Mutating a minibinder against a thiosulfate sulfurtransferase

The starting design is an 89-residue minibinder that lays a four-stranded sheet against helices and loops of a thiosulfate sulfurtransferase from a Candidatus Thermofonsia Clade 3 bacterium.

Target: MRTGDQVMAALGAPVKLVDVRSPQEFSGEQSRAKRFGHIPGAVNVPRASLVAPDGTLLPPEALREKFAQVGIDGRAPEIVTYCNAGVSASFGLLALRVAGFANSAVYDGSWKDWGNDDRRPIA

Starting design: QKYKYKLYEAEINDEKKNKTYHAFFALPDDPNRTLFLVLRYEDGDQSKTFTITVSKDGEPVVEVDEDHGLTKEELEKLIKRFLKIVKLQ

Predicted structure:
Amino acid sequence: MRTGDQVMAALGAPVKLVDVRSPQEFSGEQSRAKRFGHIPGAVNVPRASLVAPDGTLLPPEALREKFAQVGIDGRAPEIVTYCNAGVSASFGLLALRVAGFANSAVYDGSWKDWGNDDRRPIA
Amino acid sequence: QKYKYKLYEAEINDEKKNKTYHAFFALPDDPNRTLFLVLRYEDGDQSKTFTITVSKDGEPVVEVDEDHGLTKEELEKLIKRFLKIVKLQ
Repeated sequence: MRTGDQVMAALGAPVKLVDVRSPQEFSGEQSRAKRFGHIPGAVNVPRASLVAPDGTLLPPEALREKFAQVGIDGRAPEIVTYCNAGVSASFGLLALRVAGFANSAVYDGSWKDWGNDDRRPIA
Repeated sequence: QKYKYKLYEAEINDEKKNKTYHAFFALPDDPNRTLFLVLRYEDGDQSKTFTITVSKDGEPVVEVDEDHGLTKEELEKLIKRFLKIVKLQ
């Protein structure tokens, strides 16, 4: 579990931020907070991309491939997921753990915390 | 090789402690694979999220994230409830 201050201190550090919001929210076309965009350095792995059409979670090998496509492999130091309010980020945590990424956590405040705080940078 | 993980979402209540956990868990179709449970609960103005895993290489081994924020009693009750749910699957 990570706070907004911890995420702020980690910007530019070898921590991988995973935004599980929609591509439109990541790009800044849509926002559930007053500001638009994403946390600097974050990569986008939408929650919907982690689920097969039959509603099951993608198998571990496919999950690892999804994460590898955004630069997350077995050498990632720490991975922190976020979404709008923390619920989908918890689902992202489940997917990371099934994929074998043990050093992973959730930014529970997510975009609702970050995107509404004018002190926080946005990309 | 493909293994399917059925997704489940559930509430787990600890009425004595007035806590309700929102749980996501993935059950593999191979009973010998590790089970994963992610729990989220409200703690004042914040939410906390942590993971429980159960390895089944012979005798079950339960592992829990260190920063769960629960007392030993709360955690033991929660693990007991989860193991009961899994055995019914």

The binder's Tyr5, Leu7, Phe24, Ala26, Phe36 and Val38 cover a largely nonpolar target surface that includes Leu57, Phe91, Leu94 and Val98. Around it, the binder's Lys4, Arg40 and Asp65 form salt bridges with the target's Asp54, Asp108 and Arg97, respectively. All structures and binding effects here come from computation rather than measurement. Each candidate mutates the binder and is compared with the working design, the best so far.

How does Ala26Leu affect recognition of the target?

Prediction: Recognition suffers greatly. Ala26, on the second strand, rests against the target's Leu94, and with leucine the binder has no reliable pose. The larger side chain probably does not fit.

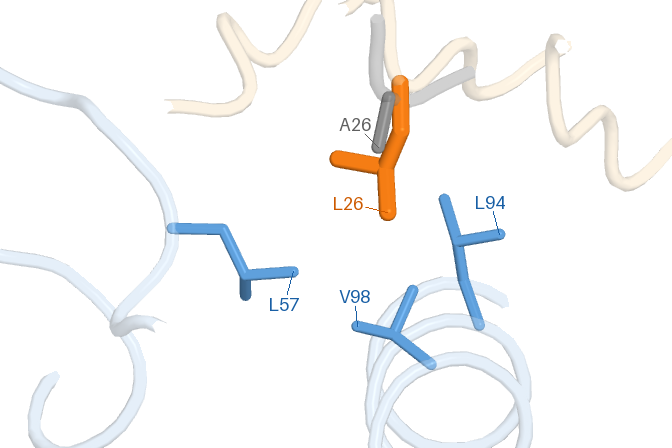
Ala26Leu beside the target's Leu57, Leu94 and Val98, with the old side chain gray, the new one orange and target residues blue. Dashes in these pictures mark polar contacts in a single prediction; only those that persist from model to model count as bonds in the text.

How does Gln1His alter the interaction?

Prediction: The interaction is diminished. Gln1, at the binder's tip, only grazes the target's Glu61, and histidine makes no lasting contact. So small a change hardly explains the decline.

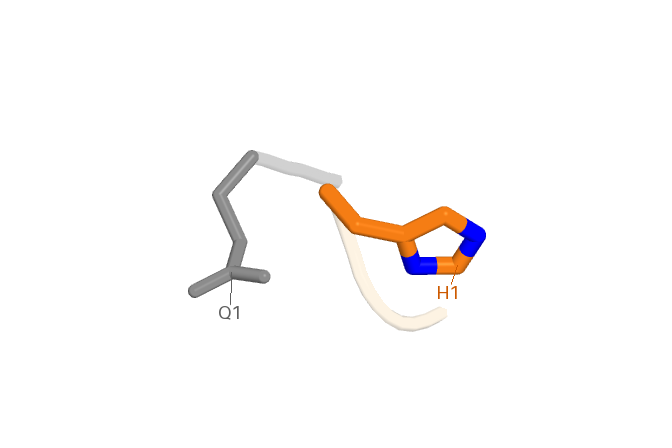
Gln1His, with no target residue near enough to draw.

Does the Arg40Gly candidate lose or gain affinity?

Prediction: It loses affinity. Besides its salt bridge to Asp108, this third-strand arginine hydrogen-bonds to the target's Ala85 backbone and lies against its Gly86 and Val87. Glycine keeps none of this, and the binder's Phe24 also leaves Val87. A new contact between the binder's Glu66 and the target's Met1 apparently cannot compensate.

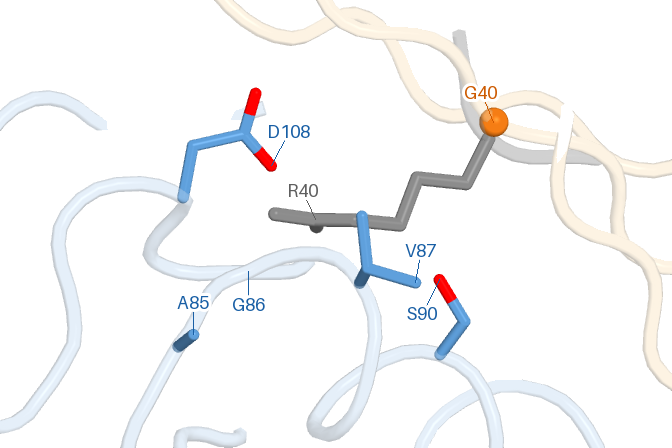
Arg40Gly with the target's Ala85, Gly86, Val87, Ser90 and Asp108.

Is Ala26Gly better, worse or a tie?

Prediction: Much worse. Without alanine's methyl group, the position scarcely reaches the target's Leu94, although the binder's Tyr3 picks up the target's Pro60. With leucine also costly, the site seems to need a close fit, and glycine may loosen the strand too.

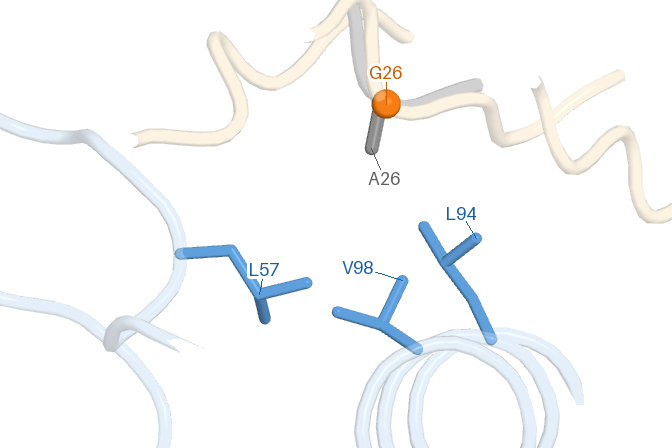
Ala26Gly near the target's Leu57, Leu94 and Val98.

If we introduce Arg33Ile, should the binder improve?

Prediction: No, expect a decline. Neither residue holds a contact with the target from this loop, and the binder's Glu66 gains one with the target's Met1. The contacts leave this outcome unexplained.

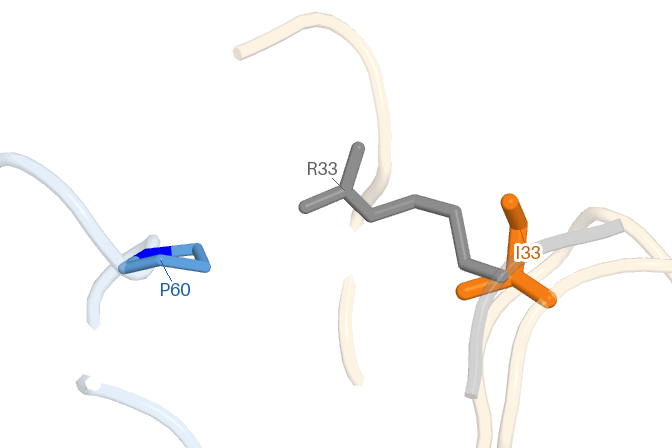
Arg33Ile with the target's Pro60.

What does Phe25Asp do to recognition?

Prediction: Recognition suffers badly. Phe25 only brushes the target's Leu94, yet aspartate leaves no dependable pose. Strand side chains alternate sides, so Phe25 probably points into the binder's own core, where a charge would be disruptive.

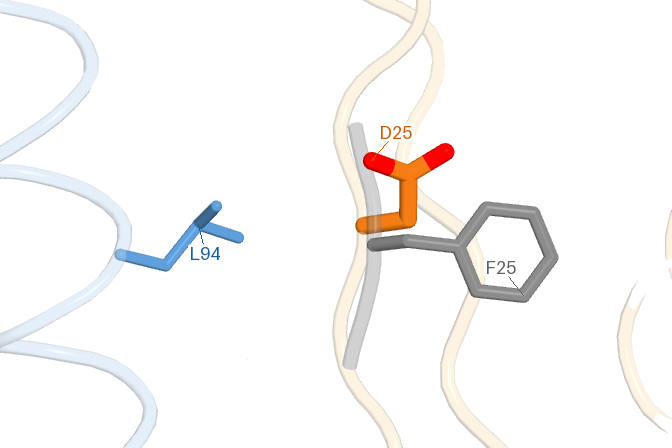
Phe25Asp with the target's Leu94.

How does the interaction change with Tyr5Arg?

Prediction: It is greatly diminished. Tyr5, on the first strand, makes a backbone-to-backbone hydrogen bond with the target's Leu57 and nestles against Leu57, Pro60 and Val98. With arginine, the binder cannot be placed with confidence. A flexible, charged chain is probably a poor substitute for a ring on this nonpolar patch.

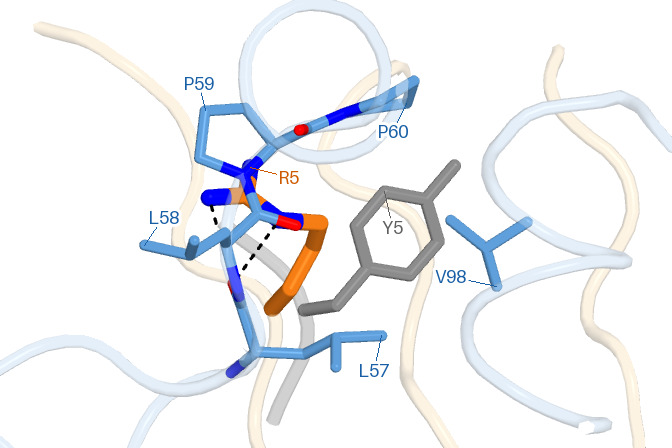
Tyr5Arg with the target's Leu57, Leu58, Pro59, Pro60 and Val98.

Is affinity gained or lost with Ala26Pro?

Prediction: Much affinity is lost. Alanine's contact with the target's Leu94 gives way to an uncertain pose. Proline lacks the backbone NH used in strand pairing. The three replacements together suggest that this site needs both alanine's size and a regular strand.

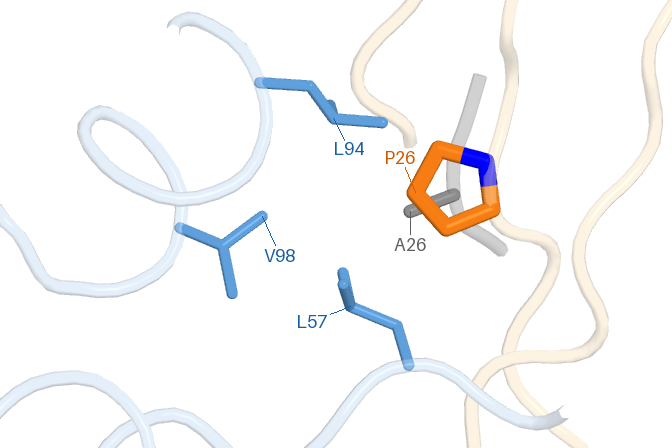
Ala26Pro beside the target's Leu57, Leu94 and Val98.

Better, worse or tie: where does Ser47Val fall?

Prediction: Better. The binder's Ser47, on the fourth strand, only skims the target's Met1 and Asp108. Valine settles against Asp108, though the binder's Arg40 loses touch with the target's Gly86. Fuller contact and valine's preference for strands may both help. Ser47Val enters the working design.

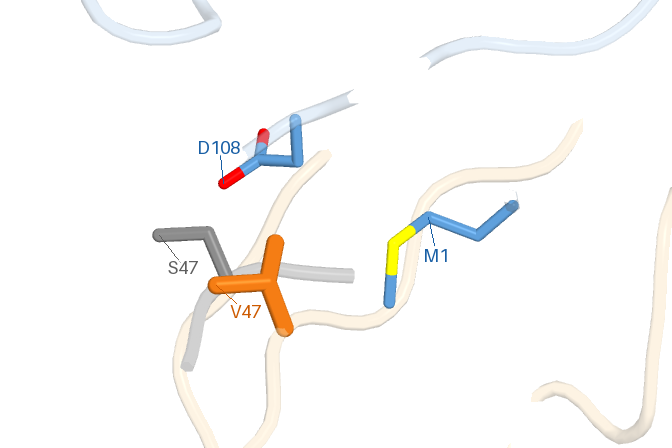
Ser47Val with the target's Met1 and Asp108.

Should we expect Lys2Asn to improve the binder?

Prediction: No, expect no meaningful change. Lys2, in the opening loop, has no stable target contact. Asparagine meets the target's Pro59 and Glu61 and hydrogen-bonds to the Glu61 backbone, while the binder's Lys4 leaves the target's Thr56. These changes may offset each other, and Lys2 stays.

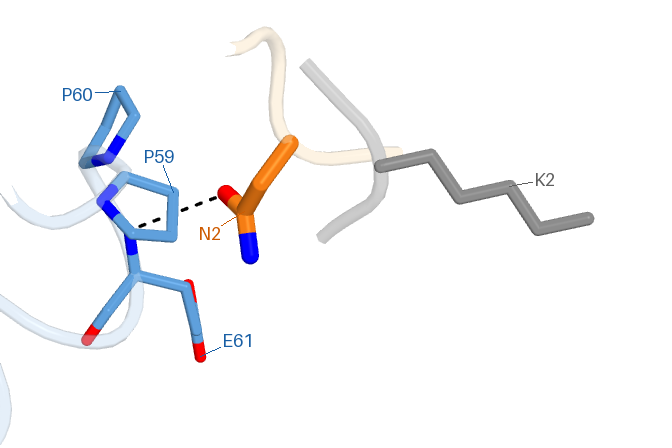
Lys2Asn with the target's Pro59, Pro60 and Glu61, the old binder overlaid on the new pose.

How well is the target recognised after Glu66His?

Prediction: Recognition suffers. Histidine in this loop leans on the target's Met1, which glutamate hardly reaches, and the binder's Tyr3 gains the target's Pro60. However, the binder's Arg40 loses its hydrogen bond to the target's Ala85 backbone, which may outweigh the gains.

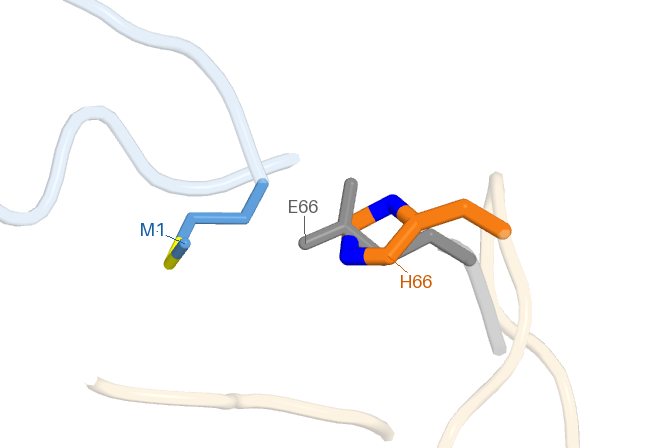
Glu66His with the target's Met1.

What happens to the interaction with Glu9Asp?

Prediction: It is diminished. In the working design, first-strand Glu9 forms a salt bridge with the target's Arg47. Aspartate keeps the charge but is one carbon shorter and only grazes the arginine, so reach appears to matter. The binder's Lys4 also loses the target's Thr56.

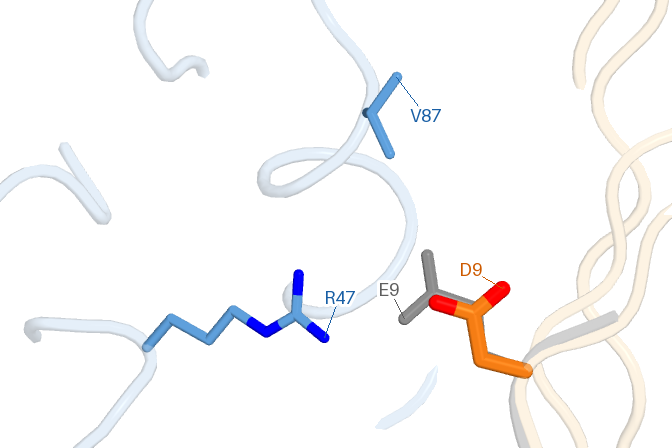
Glu9Asp with the target's Arg47 and Val87.

Does Phe36Glu raise or lower affinity?

Prediction: It lowers affinity. Phe36, on the third strand, lies against the target's Arg97 and Val98. Glutamate retains only Val98 and forms no salt bridge with Arg97. A broad nonpolar ring seems to suit this spot better than a complementary charge.

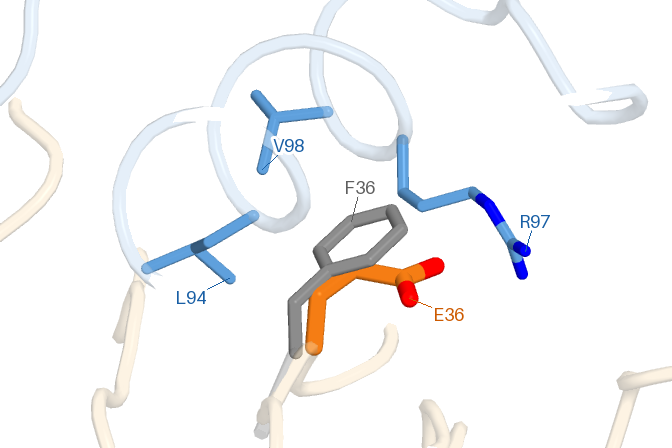
Phe36Glu with the target's Leu94, Arg97 and Val98.

Would Glu9Ile rate as better, worse or a tie?

Prediction: Worse. Isoleucine gives up the salt bridge and scarcely meets the target's Arg47. The binder's Lys4 and Leu7 both lose the target's Thr56, and Leu7 also loses Val51. Together with aspartate, this suggests a need for both length and negative charge.

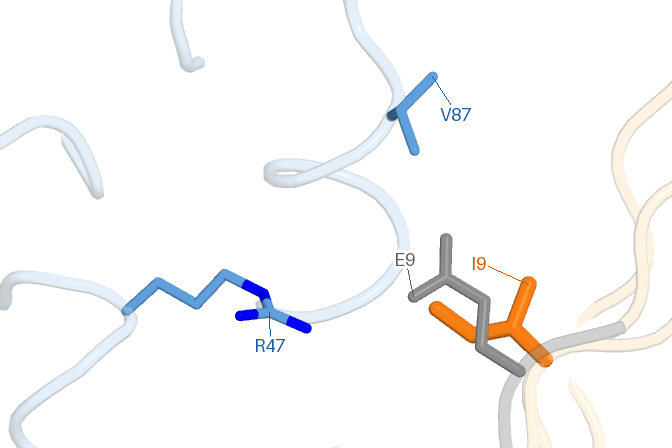
Glu9Ile with the target's Arg47 and Val87.

If we make Val86Ala, should the binder improve?

Prediction: Yes, improvement is expected. This position lies in the binder's helix, and neither residue keeps a target contact, so the interface offers no explanation. Alanine's greater preference for helices might steady the fold. Val86Ala joins Ser47Val in the working design.

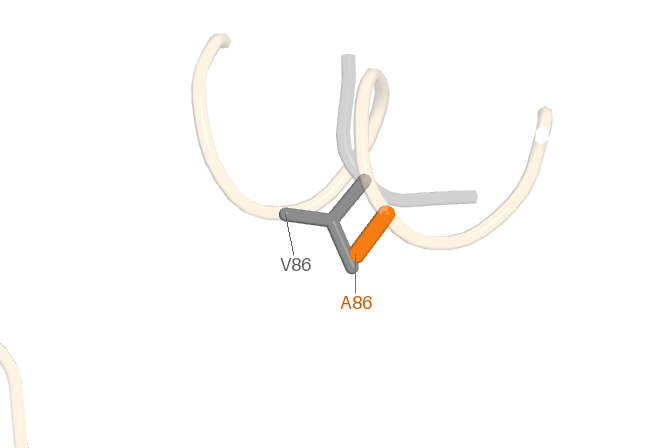
Val86Ala, with no target residue close enough to show.

What is the effect of Phe36Pro on recognition?

Prediction: Recognition suffers severely. Proline keeps the target's Arg97 and Val98 and adds Leu94. Elsewhere, the binder's Tyr5 trades the target's Val98 for Pro59, and its Leu7 loses Val51 and Thr56. Like glutamate, proline removes the aromatic ring, and it probably distorts the sheet as well.

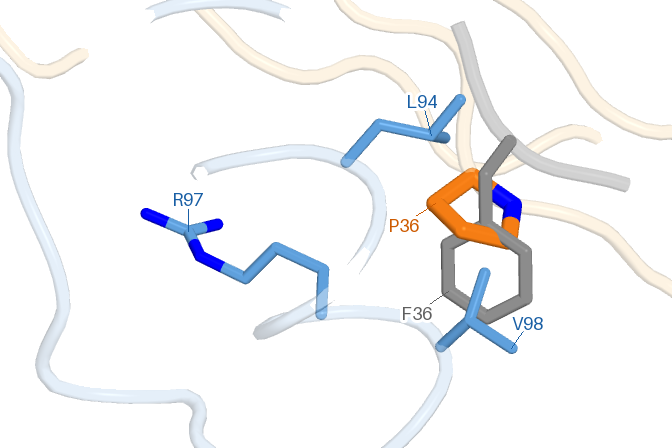
Phe36Pro with the target's Leu94, Arg97 and Val98.

The best design overall carries Ser47Val and Val86Ala. It is predicted to be far better than the start, with a confidently modelled interface.

Final design: QKYKYKLYEAEINDEKKNKTYHAFFALPDDPNRTLFLVLRYEDGDQVKTFTITVSKDGEPVVEVDEDHGLTKEELEKLIKRFLKIAKLQ

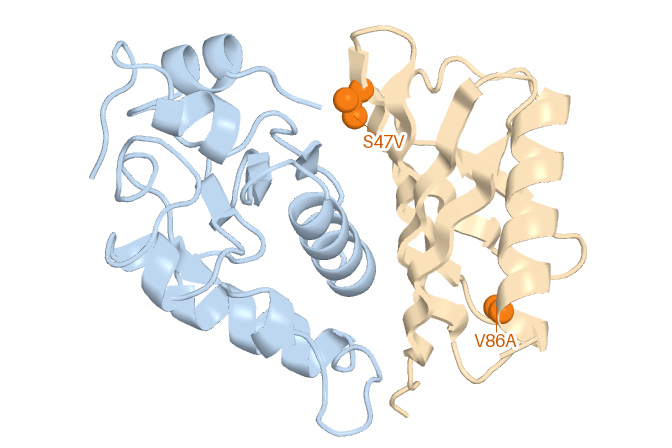
The final complex, with the target pale blue, the binder pale orange and the side chains that differ from the start as orange spheres.

What does this target want from a binder?

The predictions favor an intact sheet with a nonpolar center: aromatic rings at binder positions 5 and 36, and alanine at 26 against the target's Leu94. The binder's Leu7, Phe24 and Val38 complete this face, though they are untested. At the rim, the predictions favor long, charged side chains, with the binder's Glu9 reaching the target's Arg47 and its Arg40 reaching Asp108 and the Ala85 backbone. They also favor valine at binder position 47, and phenylalanine at 25 and alanine at 86, perhaps for the fold's sake.

They disfavor proline at binder positions 26 and 36, a larger or smaller residue at 26, charges in place of the rings at 5, 25 and 36, and shortening the rim's salt-bridging side chains. Extra peripheral contacts do not by themselves bring a predicted gain.